The starting design, a helical minibinder of 67 residues, lay with its first two helices across a helix and neighboring strands of its target, the 2-C-methyl-D-erythritol 4-phosphate cytidylyltransferase of Amylibacter. All structures and outcomes described here were computed predictions, not experimental results.

Target sequence: MTIAALIVAAGRGTRAGGETPKQYRALGNKTVIYHTIMNLLAHDDISKIRVAIHADDVALFHDATRNIDDARLVGHIIGGASRSETVRLGLESISAEYVLIHDGARPLLPIETLTRVIDQVQITGAAFCALPITDAIWAVDDGQATTAQPRDTFWRAQTPQAFETAKILAAHRATDTPADDDVAIARRAGMDVDVVLGSERNIKITHAGDFALAEKLLRE

Starting binder: MSRRAARRARKRVFYEVQRLLIRRVRAEARREGLSSYETYRRLYAYYRAARRMSLDELERLLALLER

A model of the two together, with the target as the first chain:
């Protein structure tokens, strides 16, 4: 059985502030994307890593990865106009039986979390990591609370999100509307997707403040 | 058997044990009305324990689960 990873890093990351896309900004003495790649390379069952990047970021990507000496890193593809198109193009570049789809801005993925996702996808065919919601959930409209939500059945999704490659590619090709993640695409296609426990360490760098937290977590 | 072949055999038995345990725990969760947290905690306890088992232990557990 073969497992590939697709890193989604085609976004420009302006919400994190600054001129450099967030995945190429410093984290410790390397870039965010360097750590993301290295954490996936730590798992022996991953046979290939493909990275989807923005067309304007080729030089940044090469600078970030030139010192990674692992043949499983097979380089980049250019992403599309949307996250969904980027994922589809990345999936079309992969021939492995299973694929892990992972955010380039999640540079602190623990090996145990990765292992849970890799195990689960091979057990049941589709899996993602997530964390239970512990705060009350409220719908809000015009700045006012409207409807309490039953938090017991809600989980915060993370990546990796893993699937049989042929099935998730077919699901992406069949969809005509954007989705927030690949689990949503799989569910539209009728795939059962199993949850495994994520990690509080597996943060996505979304805002400028997240770099300070990421630096603290890196040192632990 | 080589060390690499033994690791592959163990992994195959581990995945089959997990498939059977997942079915049992989900059936229990439905009967008992477990929350999603309680259901996952039970699944994770079995996963964590099984990851520590030898091939011989996993094969014995598989035989019990198939009974």
């Amino acid at each position: 059985m073969t497992i590939a990873a697709l890193i989604v890093a085609a976004g420009r990351g302006t919400r994190a502030g600054g001129e450099t896309p967030k995945q190429y900004r410093a984290l410790g003495n390397k870039t965010v994307i360097y750590h993301t790649i290295m954490n996936l390379l730590a798992h022996d069952d991953i046979s290939k890593i493909r990275v989807a990047i923005h067309a304007d970021d080729v030089a940044l990507f090469h600078d970030a990865t030139r010192n990674i000496d692992d043949a499983r890193l097979v380089g980049h593809i250019i992403g599309g106009a949307s996250r969904s198109e980027t994922v589809r193009l990345g999936l079309e570049s992969i021939s492995a039986e299973y694929v892990l789809i992972h955010d380039g801005a999640r540079p602190l993925l623990p090996i145990e979390t990765l292992t849970r996702v890799i195990d689960q996808v091979q057990i049941t065919g589709a899996a993602f990591c997530a964390l239970p919601i512990t705060d009350a959930i409220w719908a809000v409209d015009d700045g006012q609370a409207t409807t309490a939500q039953p938090r017991d059945t809600f989980w915060r999704a993370q990546t990796p999100q893993a699937f049989e490659t042929a099935k998730i590619l077919a699901a992406h090709r069949a969809t005509d509307t954007p989705a927030d993640d690949d689990v949503a695409i799989a569910r539209r296609a009728g795939m059962d997707v199993d949850v495994v426990l994520g990690s509080e360490r597996n943060i996505k760098i979304t805002h400028a403040g997240d770099f300070a937290l990421a630096e603290k977590l890196l040192r632990e | 058997m080589s060390r690499r072949a033994a690791r592959r055999a163990r992994k195959r038995v581990f995945y089959e044990v997990q498939r059977l345990l997942i079915r049992r725990v989900r059936a229990e969760a439905r009967r008992e009305g477990l929350s999603s947290y309680e259901t996952y905690r039970r699944l994770y306890a079995y996963y964590r324990a099984a990851r520590r088992m030898s091939l011989d232990e996993l094969e014995r557990l598989l035989a019990l689960l198939e009974r």

From the binder's first helix, Tyr15 and Gln18 rested on the target's Ile123, while Lys11 and Arg26 formed salt bridges to its Asp45 and Asp194. From the second, Ser36, Tyr37 and Tyr40 met the target around Pro132 and Trp155, and Tyr44, Tyr47 and Arg51 faced the target helix bearing Arg116 and Asp119.

The first variant put valine in place of the binder's Tyr15, which had lain against the target's Asp119, Gln122 and Ile123 and hydrogen-bonded to Gln122. The mutation was predicted to favor binding and was kept. Valine retained only the Ile123 contact, but the binder's Lys11 and Phe14 now reached Asp119, suggesting that removing the bulky ring let the helix settle differently.

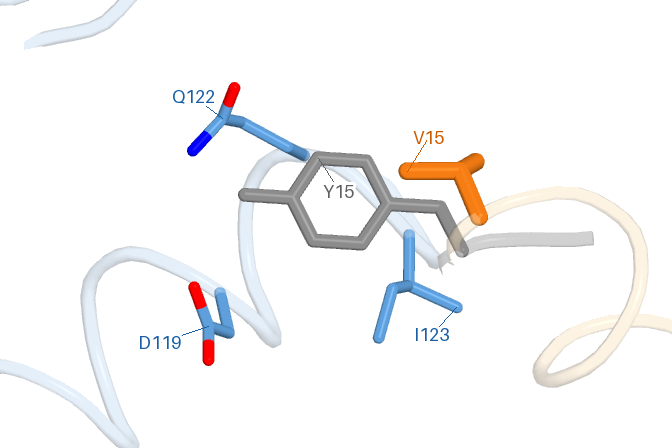
Valine (orange) in place of Tyr15 (gray), with the target's Asp119, Gln122 and Ile123 (blue). Dashes in these pictures mark polar contacts in a single prediction; only those that persist from model to model count as bonds in the text.

Glutamate was then tried in place of Tyr47, which leaned on the target's Arg116 and Asp119 and hydrogen-bonded to the latter. This left a far weaker predicted binder, with no reliable placement on the target. Lost ring packing and a negative charge beside Asp119 were plausible causes.

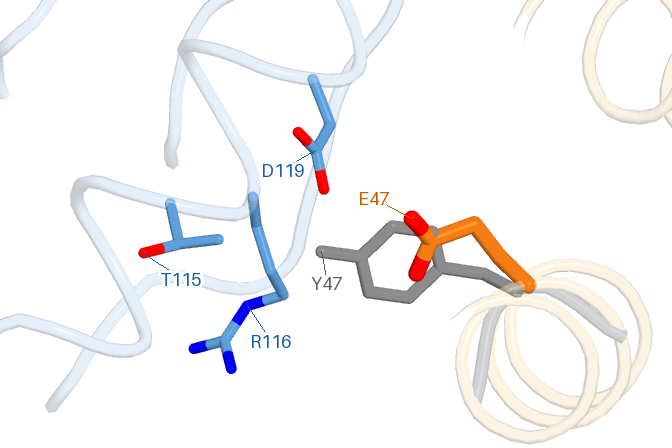
Glutamate in place of Tyr47, overlaid on the earlier pose beside the target's Arg116 and Asp119.

Another variant combined lysine in place of Val15, which touched the target's Ile123, with asparagine in place of Tyr37, which touched its Pro132 and Trp155. The pair greatly weakened modelled binding, and no dependable complex emerged. Both mutations put polar groups at nonpolar contacts, so either could have been responsible.

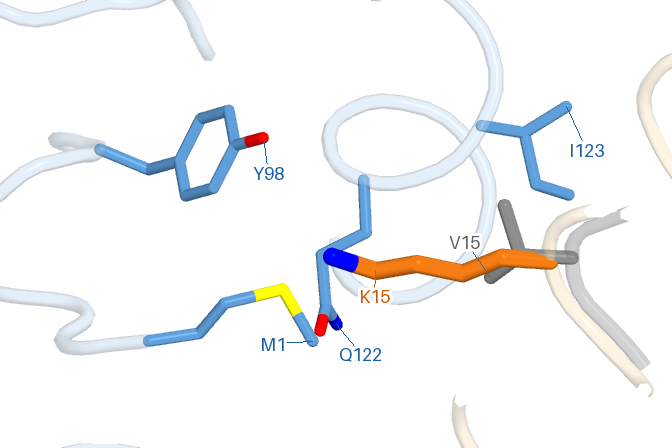
Lysine in place of Val15, overlaid on the earlier pose near the target's Gln122 and Ile123.

Next came methionine in place of Ser36, a hydrogen-bond partner of the target's Trp155. Predicted affinity went down. Methionine only grazed the target's Asp152, apparently offering too little to repay the lost hydroxyl bond.

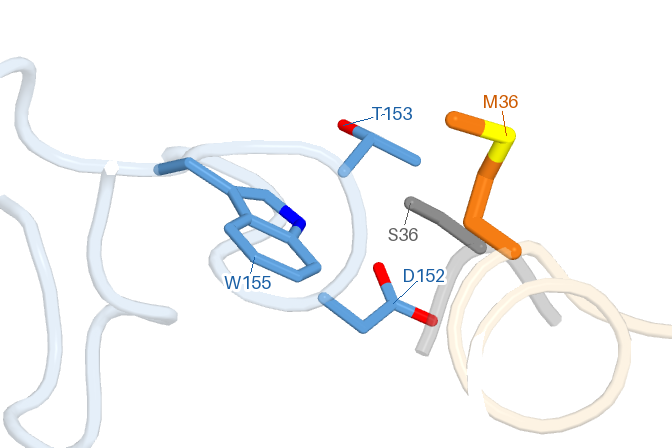
Methionine in place of Ser36, with the target's Asp152, Thr153 and Trp155.

Tyrosine was put in place of Ile22, a first-helix residue that just brushed the target's Gln120, Ile123 and Thr124. This form was expected to grip less tightly. The tyrosine met the target's Thr124 and hydrogen-bonded to Asp194, but the binder's Val15 left Ile123 as Arg19 settled against it. Accommodating the ring may have disturbed a better fit along the helix.

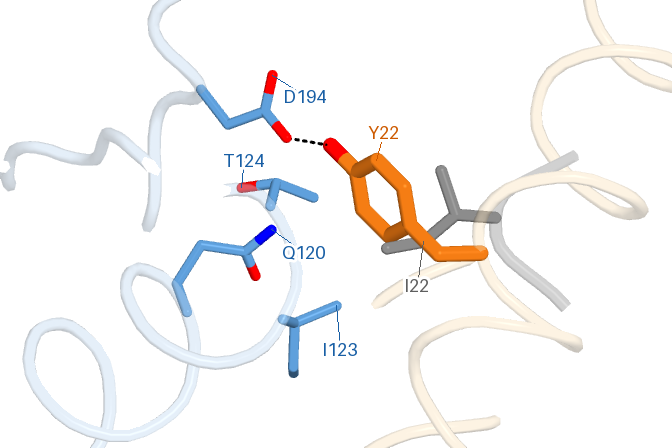
Tyrosine in place of Ile22, with the target's Gln120, Ile123, Thr124 and Asp194.

Glutamine in place of Lys11 was paired with histidine in place of Tyr47. Both old residues engaged the target's Asp119, lysine through a salt bridge and tyrosine through packing and a hydrogen bond. Applied to the best design so far, the pair was computed to disfavor binding. Both newcomers hydrogen-bonded to Asp119, and histidine kept tyrosine's packing partners, but the binder's Tyr37 lost the target's Trp155. The missing salt bridge or the smaller ring might have explained the decline.

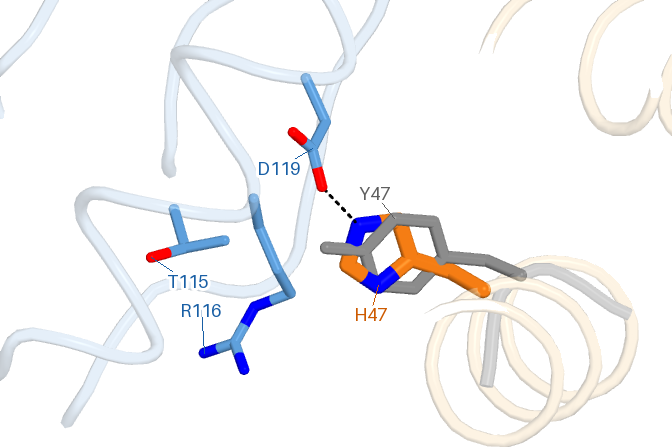
Histidine in place of Tyr47, with the target's Thr115, Arg116 and Asp119.

Methionine in place of Tyr40 came with leucine in place of Tyr44. Tyr40 had covered the target's Trp155, Val196 and Leu197, hydrogen-bonding to the Leu197 backbone, while Tyr44 lay against its Arg116. The result was a stronger predicted binder, and both mutations were carried forward. Methionine gave up the hydrogen bond but extended the packing to Val195, leucine made only glancing contact, and the binder's Ser36 gained interactions with Asp152 and Trp155. A flexible nonpolar chain may have fitted these hydrophobic strand residues better, though neither mutation was tested alone.

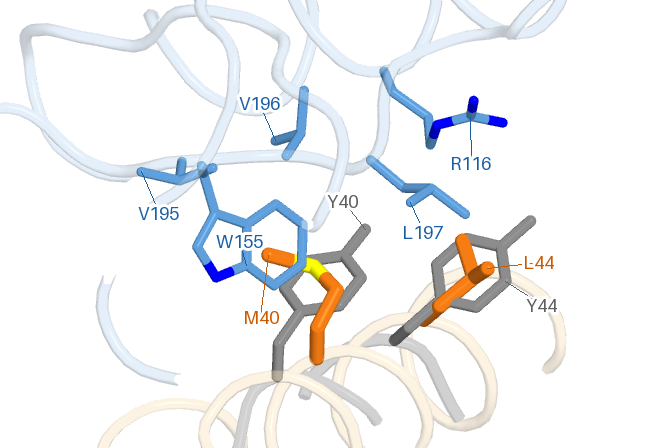
Methionine and leucine in place of Tyr40 and Tyr44, with the target's Arg116, Trp155 and Val195 through Leu197.

That design received methionine in place of Val15, which rested on the target's Ile123, and valine in place of Tyr37, which rested on its Pro132 and Trp155. Together they strengthened modelled binding and became part of the best design so far. Met15 spanned the target's Asp119, Gln122 and Ile123, while Val37 kept only Pro132. The binder's Lys11 switched from Asp119 back to Asp45 and bonded to Gln122, and Phe14 lost its Asp119 contact. Methionine perhaps offered tyrosine's reach without its rigid bulk, but the credit could not be divided.

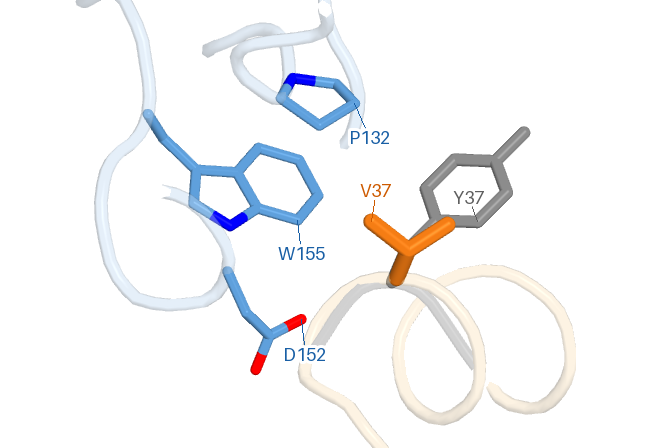
Valine in place of Tyr37, with the target's Pro132, Asp152 and Trp155.

Tyrosine in place of Ile22 was tried in this new setting, where isoleucine skimmed the target's Gln120 and Ile123. Computed affinity fell. The tyrosine lay against Gln120 and Thr124 and bonded to Asp194, while the binder's Lys11 lost its bond to Gln122. Once more, local gains seemed to carry a cost elsewhere on the helix.

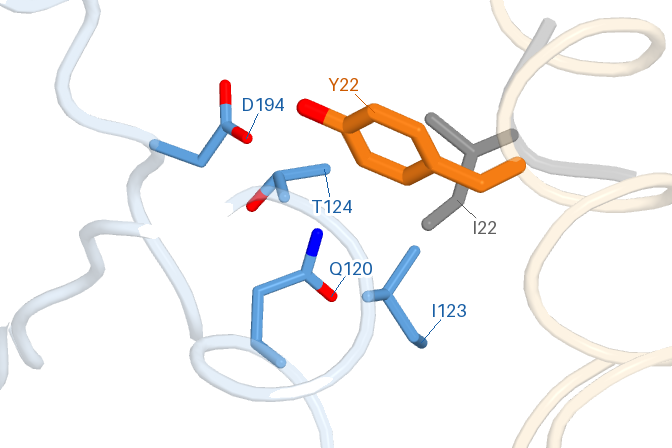
Tyrosine in place of Ile22, beside the target's Gln120, Ile123, Thr124 and Asp194.

Glutamate was put in place of Leu64, a third-helix residue with no lasting target contact. This form was predicted to grip about as tightly and was not adopted. Glutamate also stayed clear of the target, which probably explained the indifference.

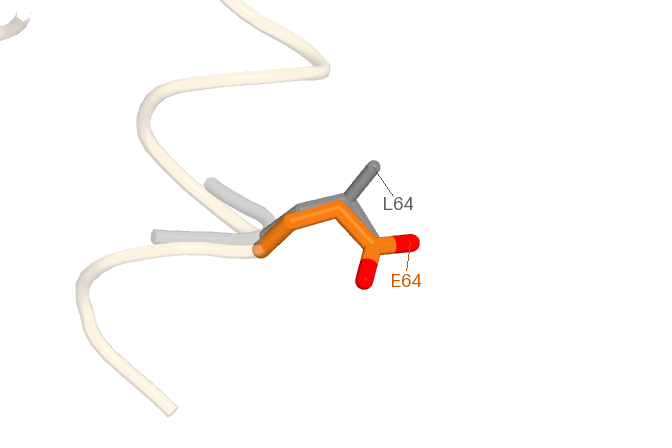
Glutamate in place of Leu64, with no target residue close enough to show.

Lysine was tried in place of Ser36, which by now hydrogen-bonded to the target's Trp155 and to both the side chain and backbone of its Asp152. The mutation was predicted to disfavor binding strongly. Lysine lay against Asp152 and kept a bond through its own backbone, but serine's side-chain bonds and the Trp155 contact vanished. As with methionine, a long chain seemed unable to stand in for a compact hydroxyl.

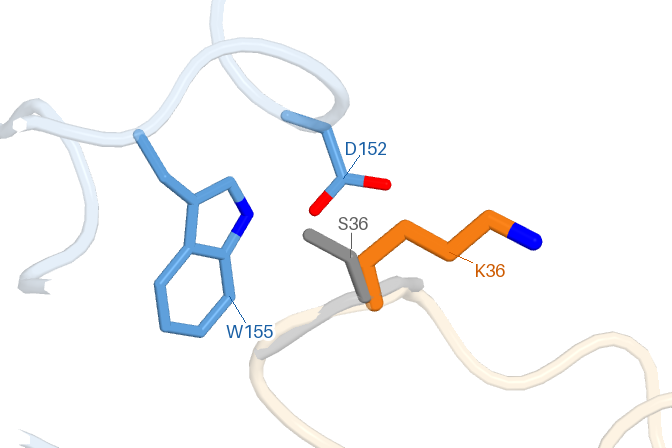
Lysine in place of Ser36, with the target's Asp152 and Trp155.

Tyrosine in place of the lightly engaged Ile22 was then combined with glutamate in place of Arg48, whose positive charge sat near the target's Arg116. The pair left a much weaker binder in the prediction, with no trustworthy pose. Since the tyrosine alone had cost less, glutamate probably added harm despite removing a like-charge pairing, although no contacts were available to show why.

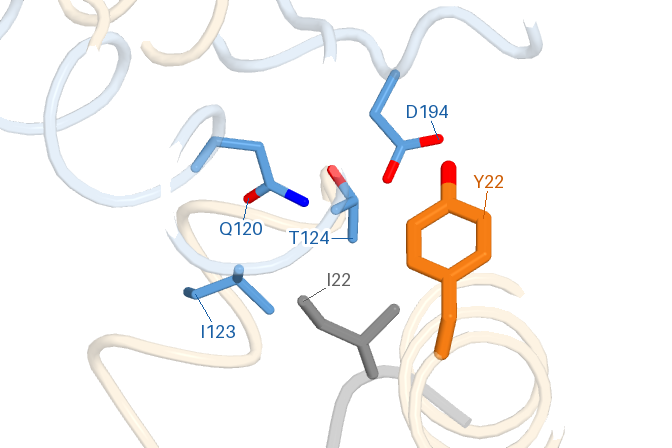
Tyrosine in place of Ile22, overlaid on the earlier pose near the target's Gln120, Ile123, Thr124 and Asp194.

Glutamine in place of Arg48, that same neighbor of the target's Arg116, was paired with glutamate in place of Arg8, which had no regular target partner. Modelled binding was essentially unchanged, and neither mutation was kept. Neither new residue held a target contact, so the repulsion between the arginines had probably been minor.

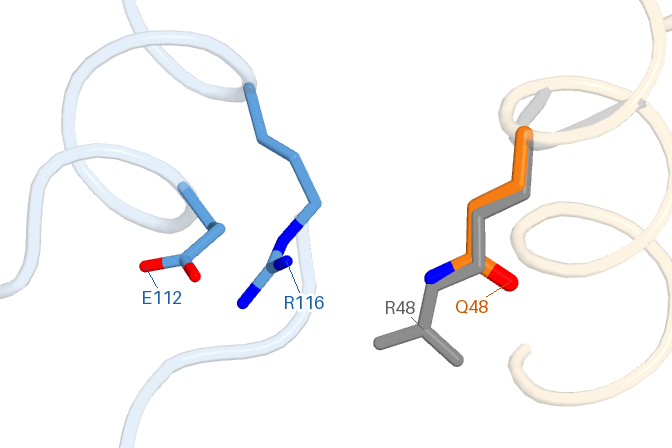
Glutamine in place of Arg48, with the target's Glu112 and Arg116.

Phenylalanine in place of Val37 accompanied asparagine in place of Met40. Valine had touched the target's Pro132, and methionine its Trp155 and Val195 through Leu197. Predicted affinity dropped sharply. The binder adopted a different pose, with Phe37 on the target's Met38, Leu41 and Ala42, and Asn40 bonded to its Asn39. A short polar residue may have failed to hold the original hydrophobic patch, though the added ring could also have contributed.

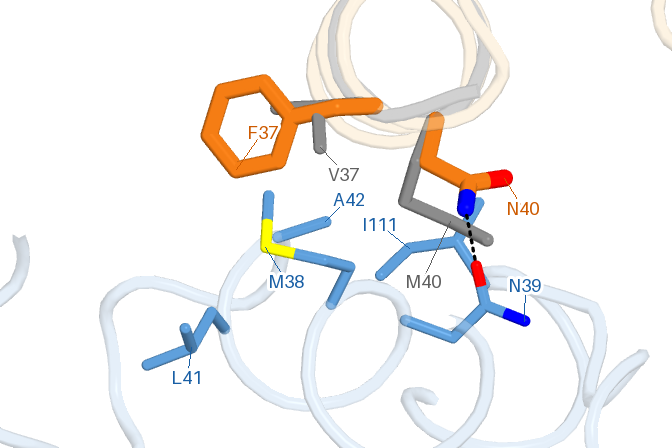
Phenylalanine and asparagine in place of Val37 and Met40, with the earlier binder overlaid on the new pose near the target's Met38, Asn39 and Ala42.

Tryptophan in place of Met40, on that same patch, was combined with lysine in place of Tyr47, the partner of the target's Arg116 and Asp119. This form was expected to grip far less tightly and could not be placed with confidence. Tryptophan may have been too bulky, or lysine a poor substitute for a ring beside the positive Arg116.

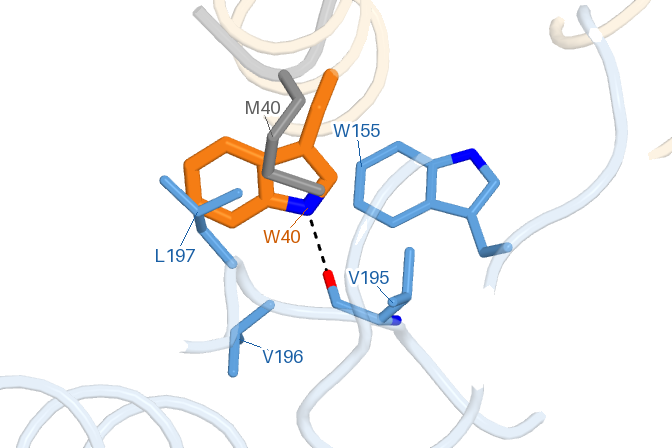
Tryptophan in place of Met40, with the target's Trp155 and Val195 through Leu197.

Arginine was put in place of Glu66, which made no persistent target contact from the third helix. The mutation was computed to be roughly neutral for binding and was set aside. Arginine found no partner either, so the charge reversal was presumably too remote to matter.

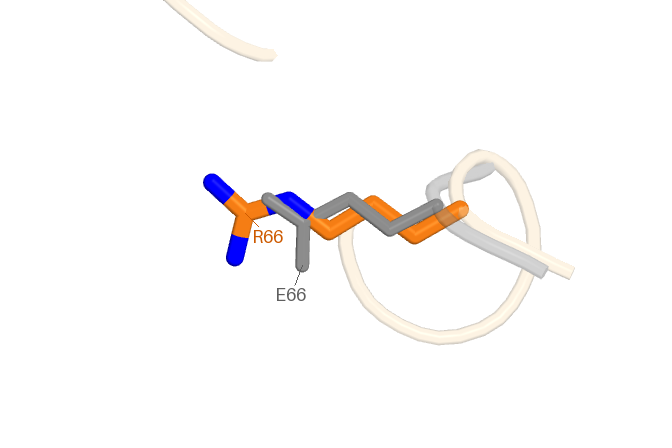
Arginine in place of Glu66, with no target residue near enough to draw.

Tyrosine in place of Leu44, which grazed the target's Arg116 and Leu197, came with methionine in place of Arg51, which formed a salt bridge to its Asp119. The pair left a far weaker predicted binder without a credible pose. Earlier designs had accommodated Tyr44, so suspicion fell on the lost salt bridge, though no variant isolated it.

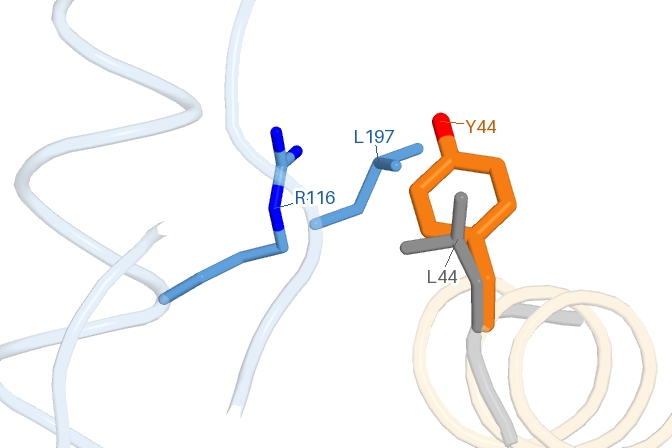
Tyrosine in place of Leu44, overlaid on the earlier pose beside the target's Arg116 and Leu197.

The best design overall carried methionine in place of both Tyr15 and Tyr40, valine in place of Tyr37 and leucine in place of Tyr44. It was predicted to bind far better than the start, through a confidently modelled interface.

Final binder: MSRRAARRARKRVFMEVQRLLIRRVRAEARREGLSSVETMRRLLAYYRAARRMSLDELERLLALLER

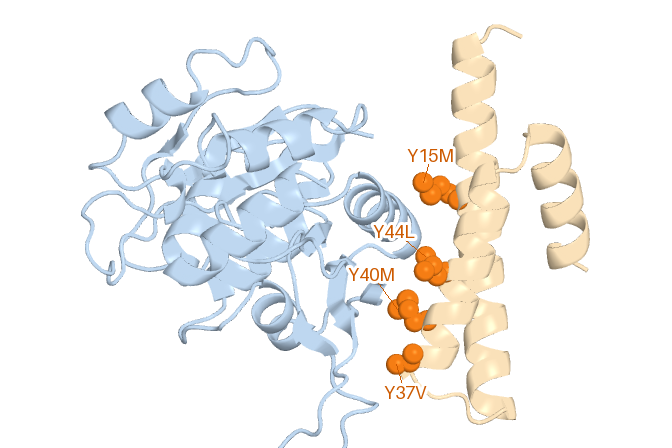
The final complex, with the target pale blue, the binder pale orange and the side chains that differ from the start as orange spheres.

The predictions favored a binder with flexible nonpolar side chains at positions 15 and 40, one over the target's Ile123 and the other over its Trp155 and Val195 through Leu197, accompanied by modest aliphatic residues at 37 and 44. They favored a small hydroxyl at 36 for the target's Asp152 and Trp155, tyrosine at 47 and probably arginine at 51 for its Asp119, while the binder's Lys11 and Arg26 supplied flanking salt bridges. They disfavored long side chains at 36, tyrosine at 22, an acid at 47 and, less certainly because the mutations came in pairs, lysine at 15, asparagine at 37 or 40, tryptophan at 40 and an acid at 48. Third-helix mutations mattered little, and at the interface the fit of a side chain appeared to count for more than added contacts.